Scientist: An arginine in a loop near the N terminus stands out at this site on the target, an HTH hxlR-type domain-containing protein. The binder is a nanobody, numbered sequentially along its chain.

Target: MGIETQSQVHRSIDPAAADAIFQTLSARWVLHILVALSKDDLRFTCLRREIPSISANVLTVRLRELEAACLVSRTTSPPPDSYQLYGLGPLAHGLRPALQHLEQWRIQLGVFGKT

Starting nanobody: QVQLVESGGGSVQAGGSLRLSCAASGNTSGIYEMGWFRQAPGKEREGVAALVTGLRITYYADSVKGRFTVSLDNAKNTVYLQMNSLKPEDTALYYCAALLSFSGSEYVLPEEYDYWGQGTQVTVSA

Predicted starting complex, target first:
């Protein structure tokens, strides 16, 4: 059993790459979209309902950007309706616990904002 | 159901450069990470570089840092390995590989990768 079977490639993120990740996540509406998708796969219209302030144009652009970054994935539901579903992409799977904690915190604030 | 085809290998003198290409086809949208590996005669396959798709996060073996650069052309579904300042120690069969499901491993390990190319030979003479 040789020690040399161990890969020399360490998955350590350099600071510039780490900053780029946070810049992507902090773009307007991105966290809203990711939090919504952390709960369920959603159609475009359902995403707009979850984020009432977002325009259709802006949501379209953000979804394209997030899909290109592999943070969002898109699938087509089976016939007969054949509509598009958005969900978390491969790179967002590690974010899911953090996104869910953000949602829990947001819900708590809603309780304190009572009516 | 991912196919990977490497190209760009060859023979160069020490200090020279080569660029390897890995064209991916099939169901490529689910790929988490692309990796470059190499195997010299009598040695085990070792990681060289990797690129996480989407955000283009890159990792390198210490022995190639500053000399090799991995990059992705998303429009062509092609990953490149630019190899500069080549040394005789870089002589090996170079493989491209794709990882679909990341398990959280701290190191880039060949046994984690799901699809493999056939390899392209790189030979660096003194």
């Amino acid at each position: 059993m040789g020690i040399e079977t161990q890969s020399q490639v360490h998955r350590s993120i350099d600071p510039a790459a780490a900053d780029a990740i946070f810049q992507t996540l902090s773009a307007r509406w991105v966290l809203h979209i990711l939090v919504a998708l952390s709960k369920d796969d959603l159609r475009f219209t359902c995403l707009r309902r979850e984020i009432p302030s977002i325009s259709a144009n802006v949501l379209t652009v953000r979804l394209r950007e997030l899909e290109a970054a592999c943070l969002v994935s898109r699938t087509t539901s089976p016939p007969p309706d054949s509509y598009q579903l958005y969900g978390l992409g491969p790179l967002a799977h590690g974010l899911r616990p953090a996104l869910q904690h953000l949602e829990q915190w947001r819900i708590q604030l809603g309780v304190f904002g009572k009516t | 159901q991912v196919q990977l085809v490497e190209s760009g290998g060859g023979s160069v003198q020490a200090g020279g450069s080569l660029r390897l290409s890995c064209a991916a086809s099939g169901n490529t949208s689910g790929i988490y990470e692309m990796g470059w590996f190499r195997q010299a005669p009598g040695k085990e396959r070792e990681g060289v570089a990797a690129l996480v798709t989407g955000l283009r996060i890159t990792y390198y073996a210490d022995s190639v840092k500053g000399r090799f650069t991995v990059s992705l052309d998303n429009a062509k579904n092609t990953v490149y390995l630019q190899m500069n300042s080549l040394k005789p120690e870089d002589t090996a069969l170079y493989y491209c590989a794709a990882l679909l499901s990341f398990s959280g491993s701290e190191y880039v390990l060949p046994e984690e990768y799901d699809y493999w190319g056939q390899g392209t030979q790189v030979t660096v003479s003194a």

How do they meet?

Colleague: All structures and binding outcomes here are computed estimates, not measurements. That arginine, target R11, forms salt bridges with binder E33 and E112, while CDR3 makes backbone hydrogen bonds along its loop. Binder Y32, L55 and I57 cover a helical patch comprising target I21, P90 and L91.

Scientist: With that design as the current lead, what does E106L in CDR3 do?

Colleague: Predicted binding is reduced. The glutamate lies against target H10 and hydrogen-bonds to it, while pairing backbones with R11. The mutant cannot be placed reliably, perhaps because leucine has no polar group to offer the histidine.

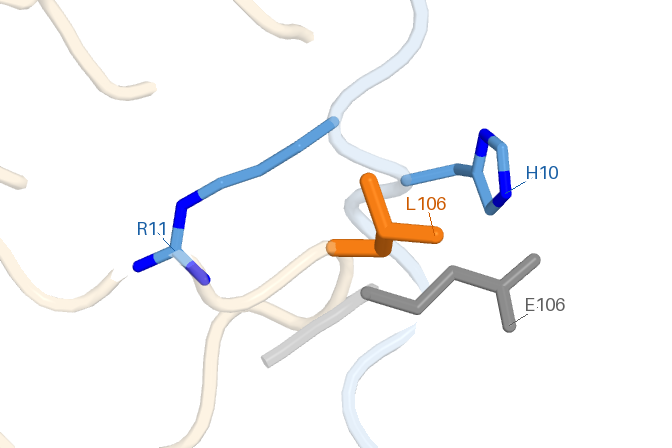
E106L is overlaid on the earlier pose near target H10 and R11, with the old side chain gray, the new orange and target residues blue. These views use one predicted model apiece and draw its polar contacts as dashes; only those that persist from model to model count as bonds in the text.

Scientist: And G30T in CDR1?

Colleague: Predicted binding is essentially unchanged, so glycine stays. Both residues graze target P90, and threonine also brushes T75, while binder I57 loses contact with target I21. This position seems peripheral.

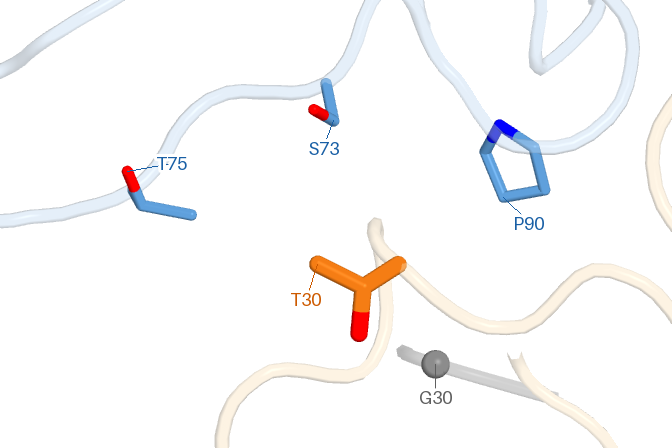
G30T is shown with target S73, T75 and P90.

Scientist: What about Y59P in CDR2?

Colleague: It is predicted to weaken binding. Tyrosine rests against target R11 and S12, whereas the mutant has no dependable placement. Proline removes the aromatic ring and may distort the backbone.

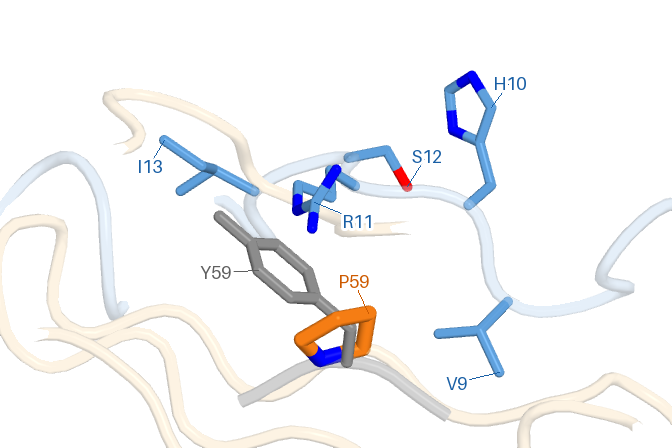
Y59P is overlaid on the earlier pose beside target V9 through I13.

Scientist: Suppose G30R, E33A, Y59F and V108S come together?

Colleague: That mutant is a poorer predicted binder, with uncertain geometry. Alanine cannot keep the salt bridge to target R11, and serine offers less nonpolar surface than valine to V9 and R11. Either could matter, but neither is isolated.

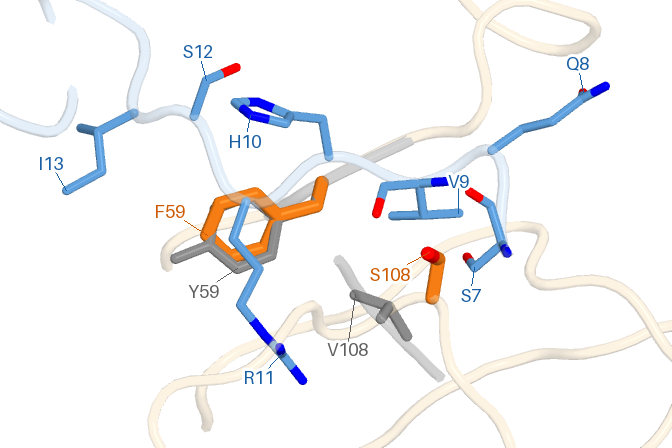
Y59F and V108S are overlaid on the earlier pose along target S7 through I13.

Scientist: How about E33Q, L55W, I57F and E112Y?

Colleague: Predicted affinity is lower, and no clear arrangement emerges. Both charges pairing with target R11 disappear, while two bulky rings replace the side chains on target I21. Lost attraction and crowding are both plausible.

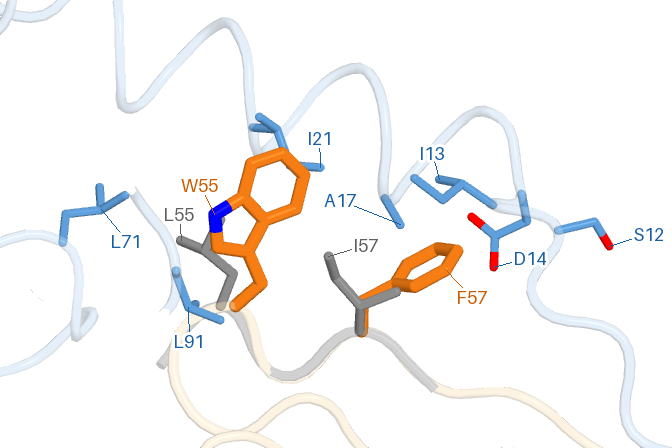
L55W and I57F are overlaid on the earlier pose near target A17, I21 and L91.

Scientist: And Y32W, G54R, V108I and L109D?

Colleague: Together they reduce predicted binding. Originally, binder Y32 meets target P90 and L91, binder G54 and V108 also lie near the target, and binder L109 has no lasting contact. Larger residues may fit badly, but the mutant's structure is too uncertain to tell.

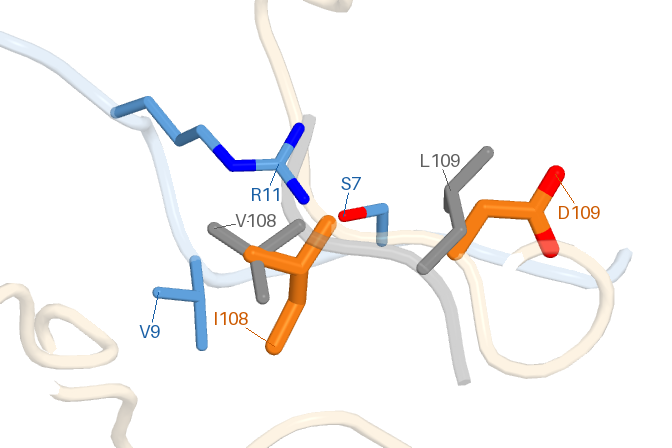
V108I and L109D appear with target S7, V9 and R11.

Scientist: What does Y113H do in CDR3?

Colleague: Predicted affinity is about the same, and the current lead stands. Tyrosine only skims target R11 and histidine makes no consistent contact, so that touch appears dispensable.

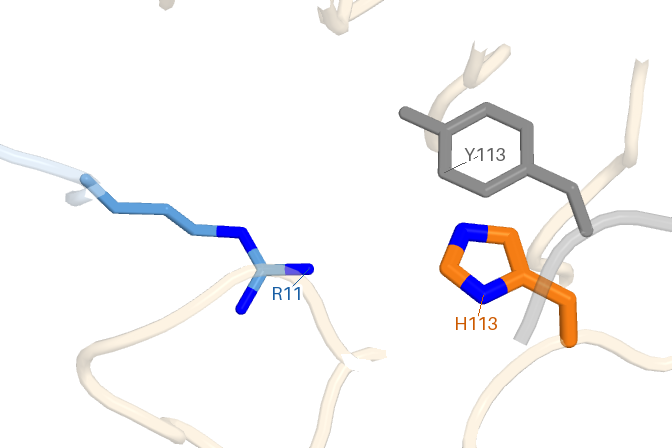
Y113H is shown with target R11.

Scientist: And G54L in CDR2?

Colleague: Predicted binding is reduced. Glycine sits lightly against target A68, A69 and C70, and the mutant finds no convincing fit. There may be little room, or the binder's loop may need glycine's flexibility.

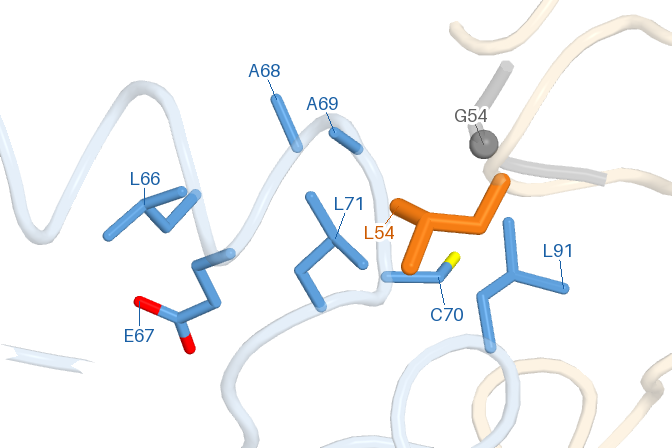
G54L is overlaid on the earlier pose near target A68, A69 and C70.

Scientist: What happens with E112Q in CDR3?

Colleague: It leaves predicted binding much as it is, and is not kept. The salt bridge to target R11 becomes a hydrogen bond, and binder I57 loses target I21. A charge at position 112 seems unnecessary.

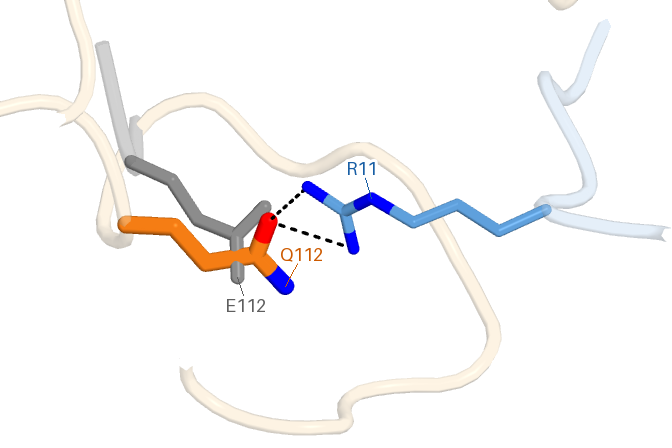
E112Q appears beside target R11.

Scientist: Take Y32F, Y59L, L99R and Y107F together.

Colleague: They are predicted to weaken binding, leaving the new contacts unclear. All three tyrosines contact the target in the current lead, with Y107 against target H10. L99R also puts a positive charge near target R11, possibly repelling it, but the effects cannot be separated.

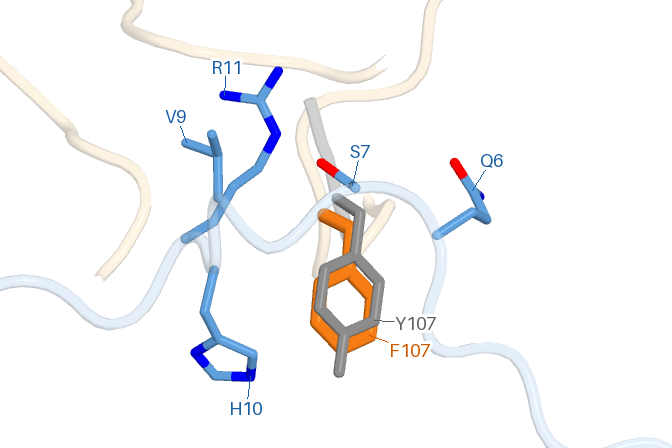
Y107F is shown with target S7, H10 and R11.

Scientist: What of S29V, G30I, V108I and E112Q?

Colleague: Predicted affinity is lower, with no trustworthy complex. Since E112Q alone is neutral, suspicion falls on added bulk near target P90, or at binder V108, which fits against target V9 and R11.

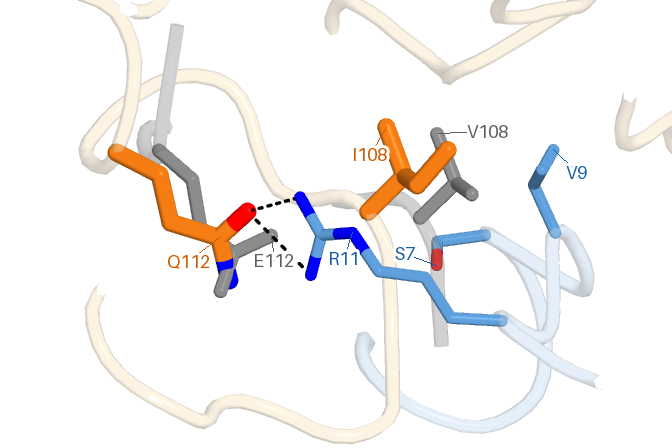
V108I and E112Q appear with target S7, V9 and R11.

Scientist: And E112P alone?

Colleague: It gives a poorer predicted binder whose placement is unresolved. Glutamine shows that the salt bridge to target R11 is expendable, so proline's backbone constraint or its inability to hydrogen-bond through its side chain is a likelier cause.

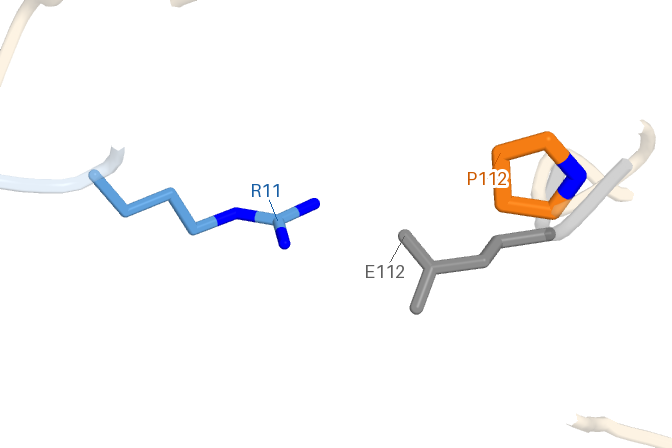
E112P is overlaid on the earlier pose beside target R11.

Scientist: How does S29L in CDR1 fare?

Colleague: Predicted binding is reduced. Serine merely brushes target P90, and the mutant cannot be positioned with confidence. The contacts do not explain this result.

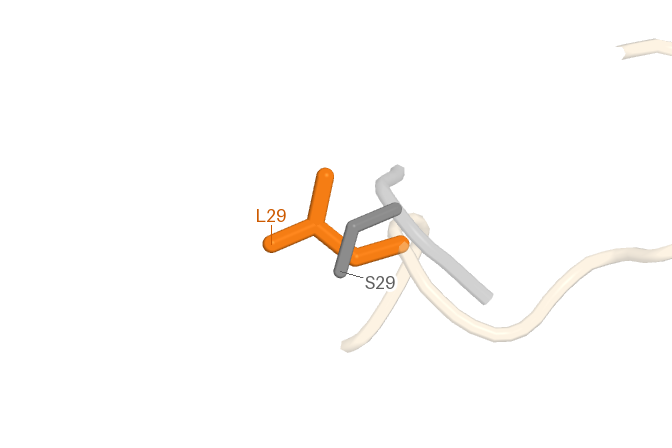
S29L is shown with no target residue close enough to draw.

Scientist: What about L55Y in CDR2?

Colleague: Predicted binding is improved, making this the current lead. Tyrosine keeps leucine's contacts with target I21 and L91, adds A20 and A69, and hydrogen-bonds to T24, although binder I57 loses target I21. A ring tipped with a hydroxyl seems to suit this nonpolar patch with its polar edge.

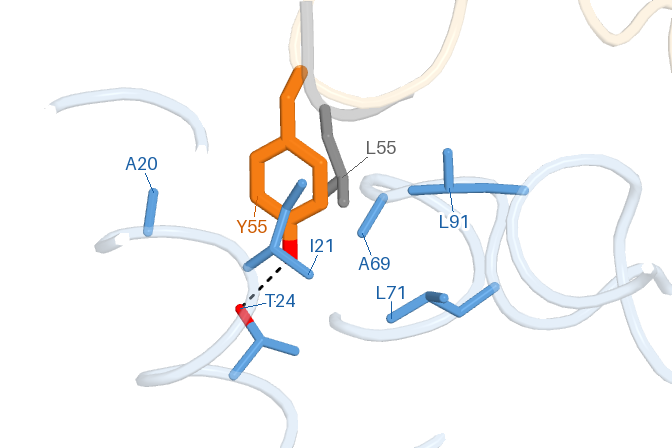
L55Y is shown among target A20, I21, T24, A69 and L91.

Scientist: On that background, what does Y59H do?

Colleague: It is predicted to strengthen binding and is carried forward. Histidine stays against target R11 but no longer lies against S12, and binder I57 loses a contact with target I13. The smaller ring may fit the loop better, though these losses do not explain the gain.

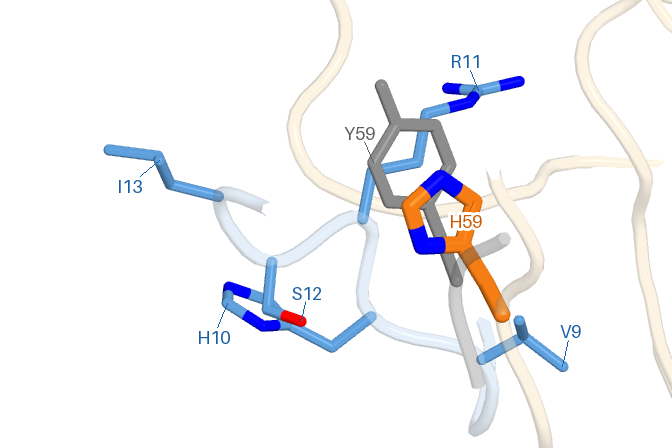
Y59H appears beside target V9 through I13.

Scientist: And adding G30M, T53F, L99M and Y107R?

Colleague: Predicted affinity is higher, so all four join the current lead. In CDR3, R107 trades tyrosine's contact with target S7 for Q8, keeping H10 and the backbone hydrogen bond to R11. Binder M30, F53 and M99 make only glancing contacts, like their predecessors, and binder E112 loses its salt bridge. No single mutation can take the credit.

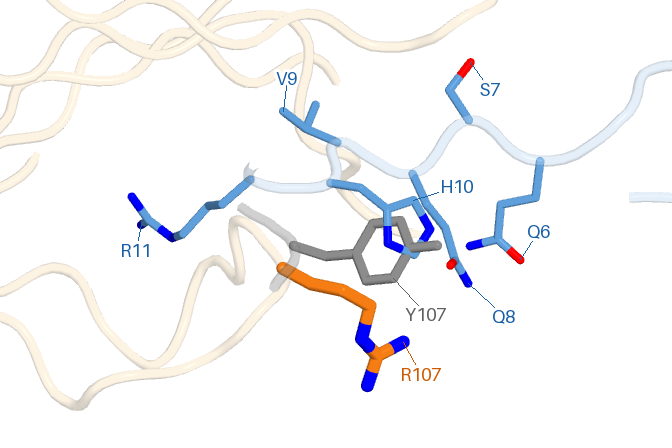
Y107R is shown along target Q6 through R11.

Scientist: What if Y55L restores the leucine?

Colleague: Predicted binding is greatly reduced, so tyrosine stays. Leucine still meets target I21 and L91 but gives up A20, A69 and the T24 hydrogen bond. That supports the value of tyrosine's reach, without separating ring from hydroxyl.

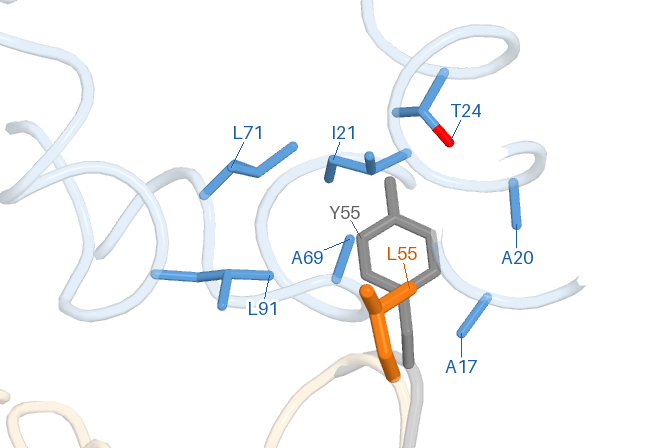
Y55L is shown among target A20, I21, T24, A69 and L91.

Scientist: Which design is best overall?

Colleague: The one carrying G30M, T53F, L55Y, Y59H, L99M and Y107R. It is a far better predicted binder than the start, with moderate confidence in its modelled interface.

Its sequence: QVQLVESGGGSVQAGGSLRLSCAASGNTSMIYEMGWFRQAPGKEREGVAALVFGYRITHYADSVKGRFTVSLDNAKNTVYLQMNSLKPEDTALYYCAAMLSFSGSERVLPEEYDYWGQGTQVTVSA

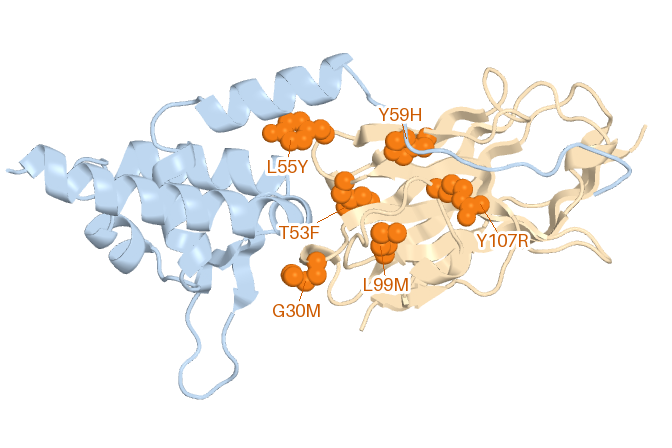
The whole complex shows the target in pale blue and the binder in pale orange, with mutated side chains as orange spheres.

Scientist: So what does this target want from a binder?

Colleague: The predictions favor holding both the loop and the helical patch. Around target R11, they favor an acidic binder E33 and the rings of H59 and F102, with backbone hydrogen bonds from binder residues 105 to 108 along the loop and nonpolar V108 against target V9. Binder H59 also hydrogen-bonds to the backbone of target S12, and framework E46 and S63 to target S7. Several of these roles rest on modelled contacts rather than single mutations.

On the helical patch, the clearest preference is tyrosine at binder position 55, reaching target T24, supported by binder Y32 on target P90 and L91 and binder I57 on target A17. The charge at binder position 112 appears optional. The predictions disfavor proline at binder positions 59 and 112, and leucine at 29, 54, 55 and 106.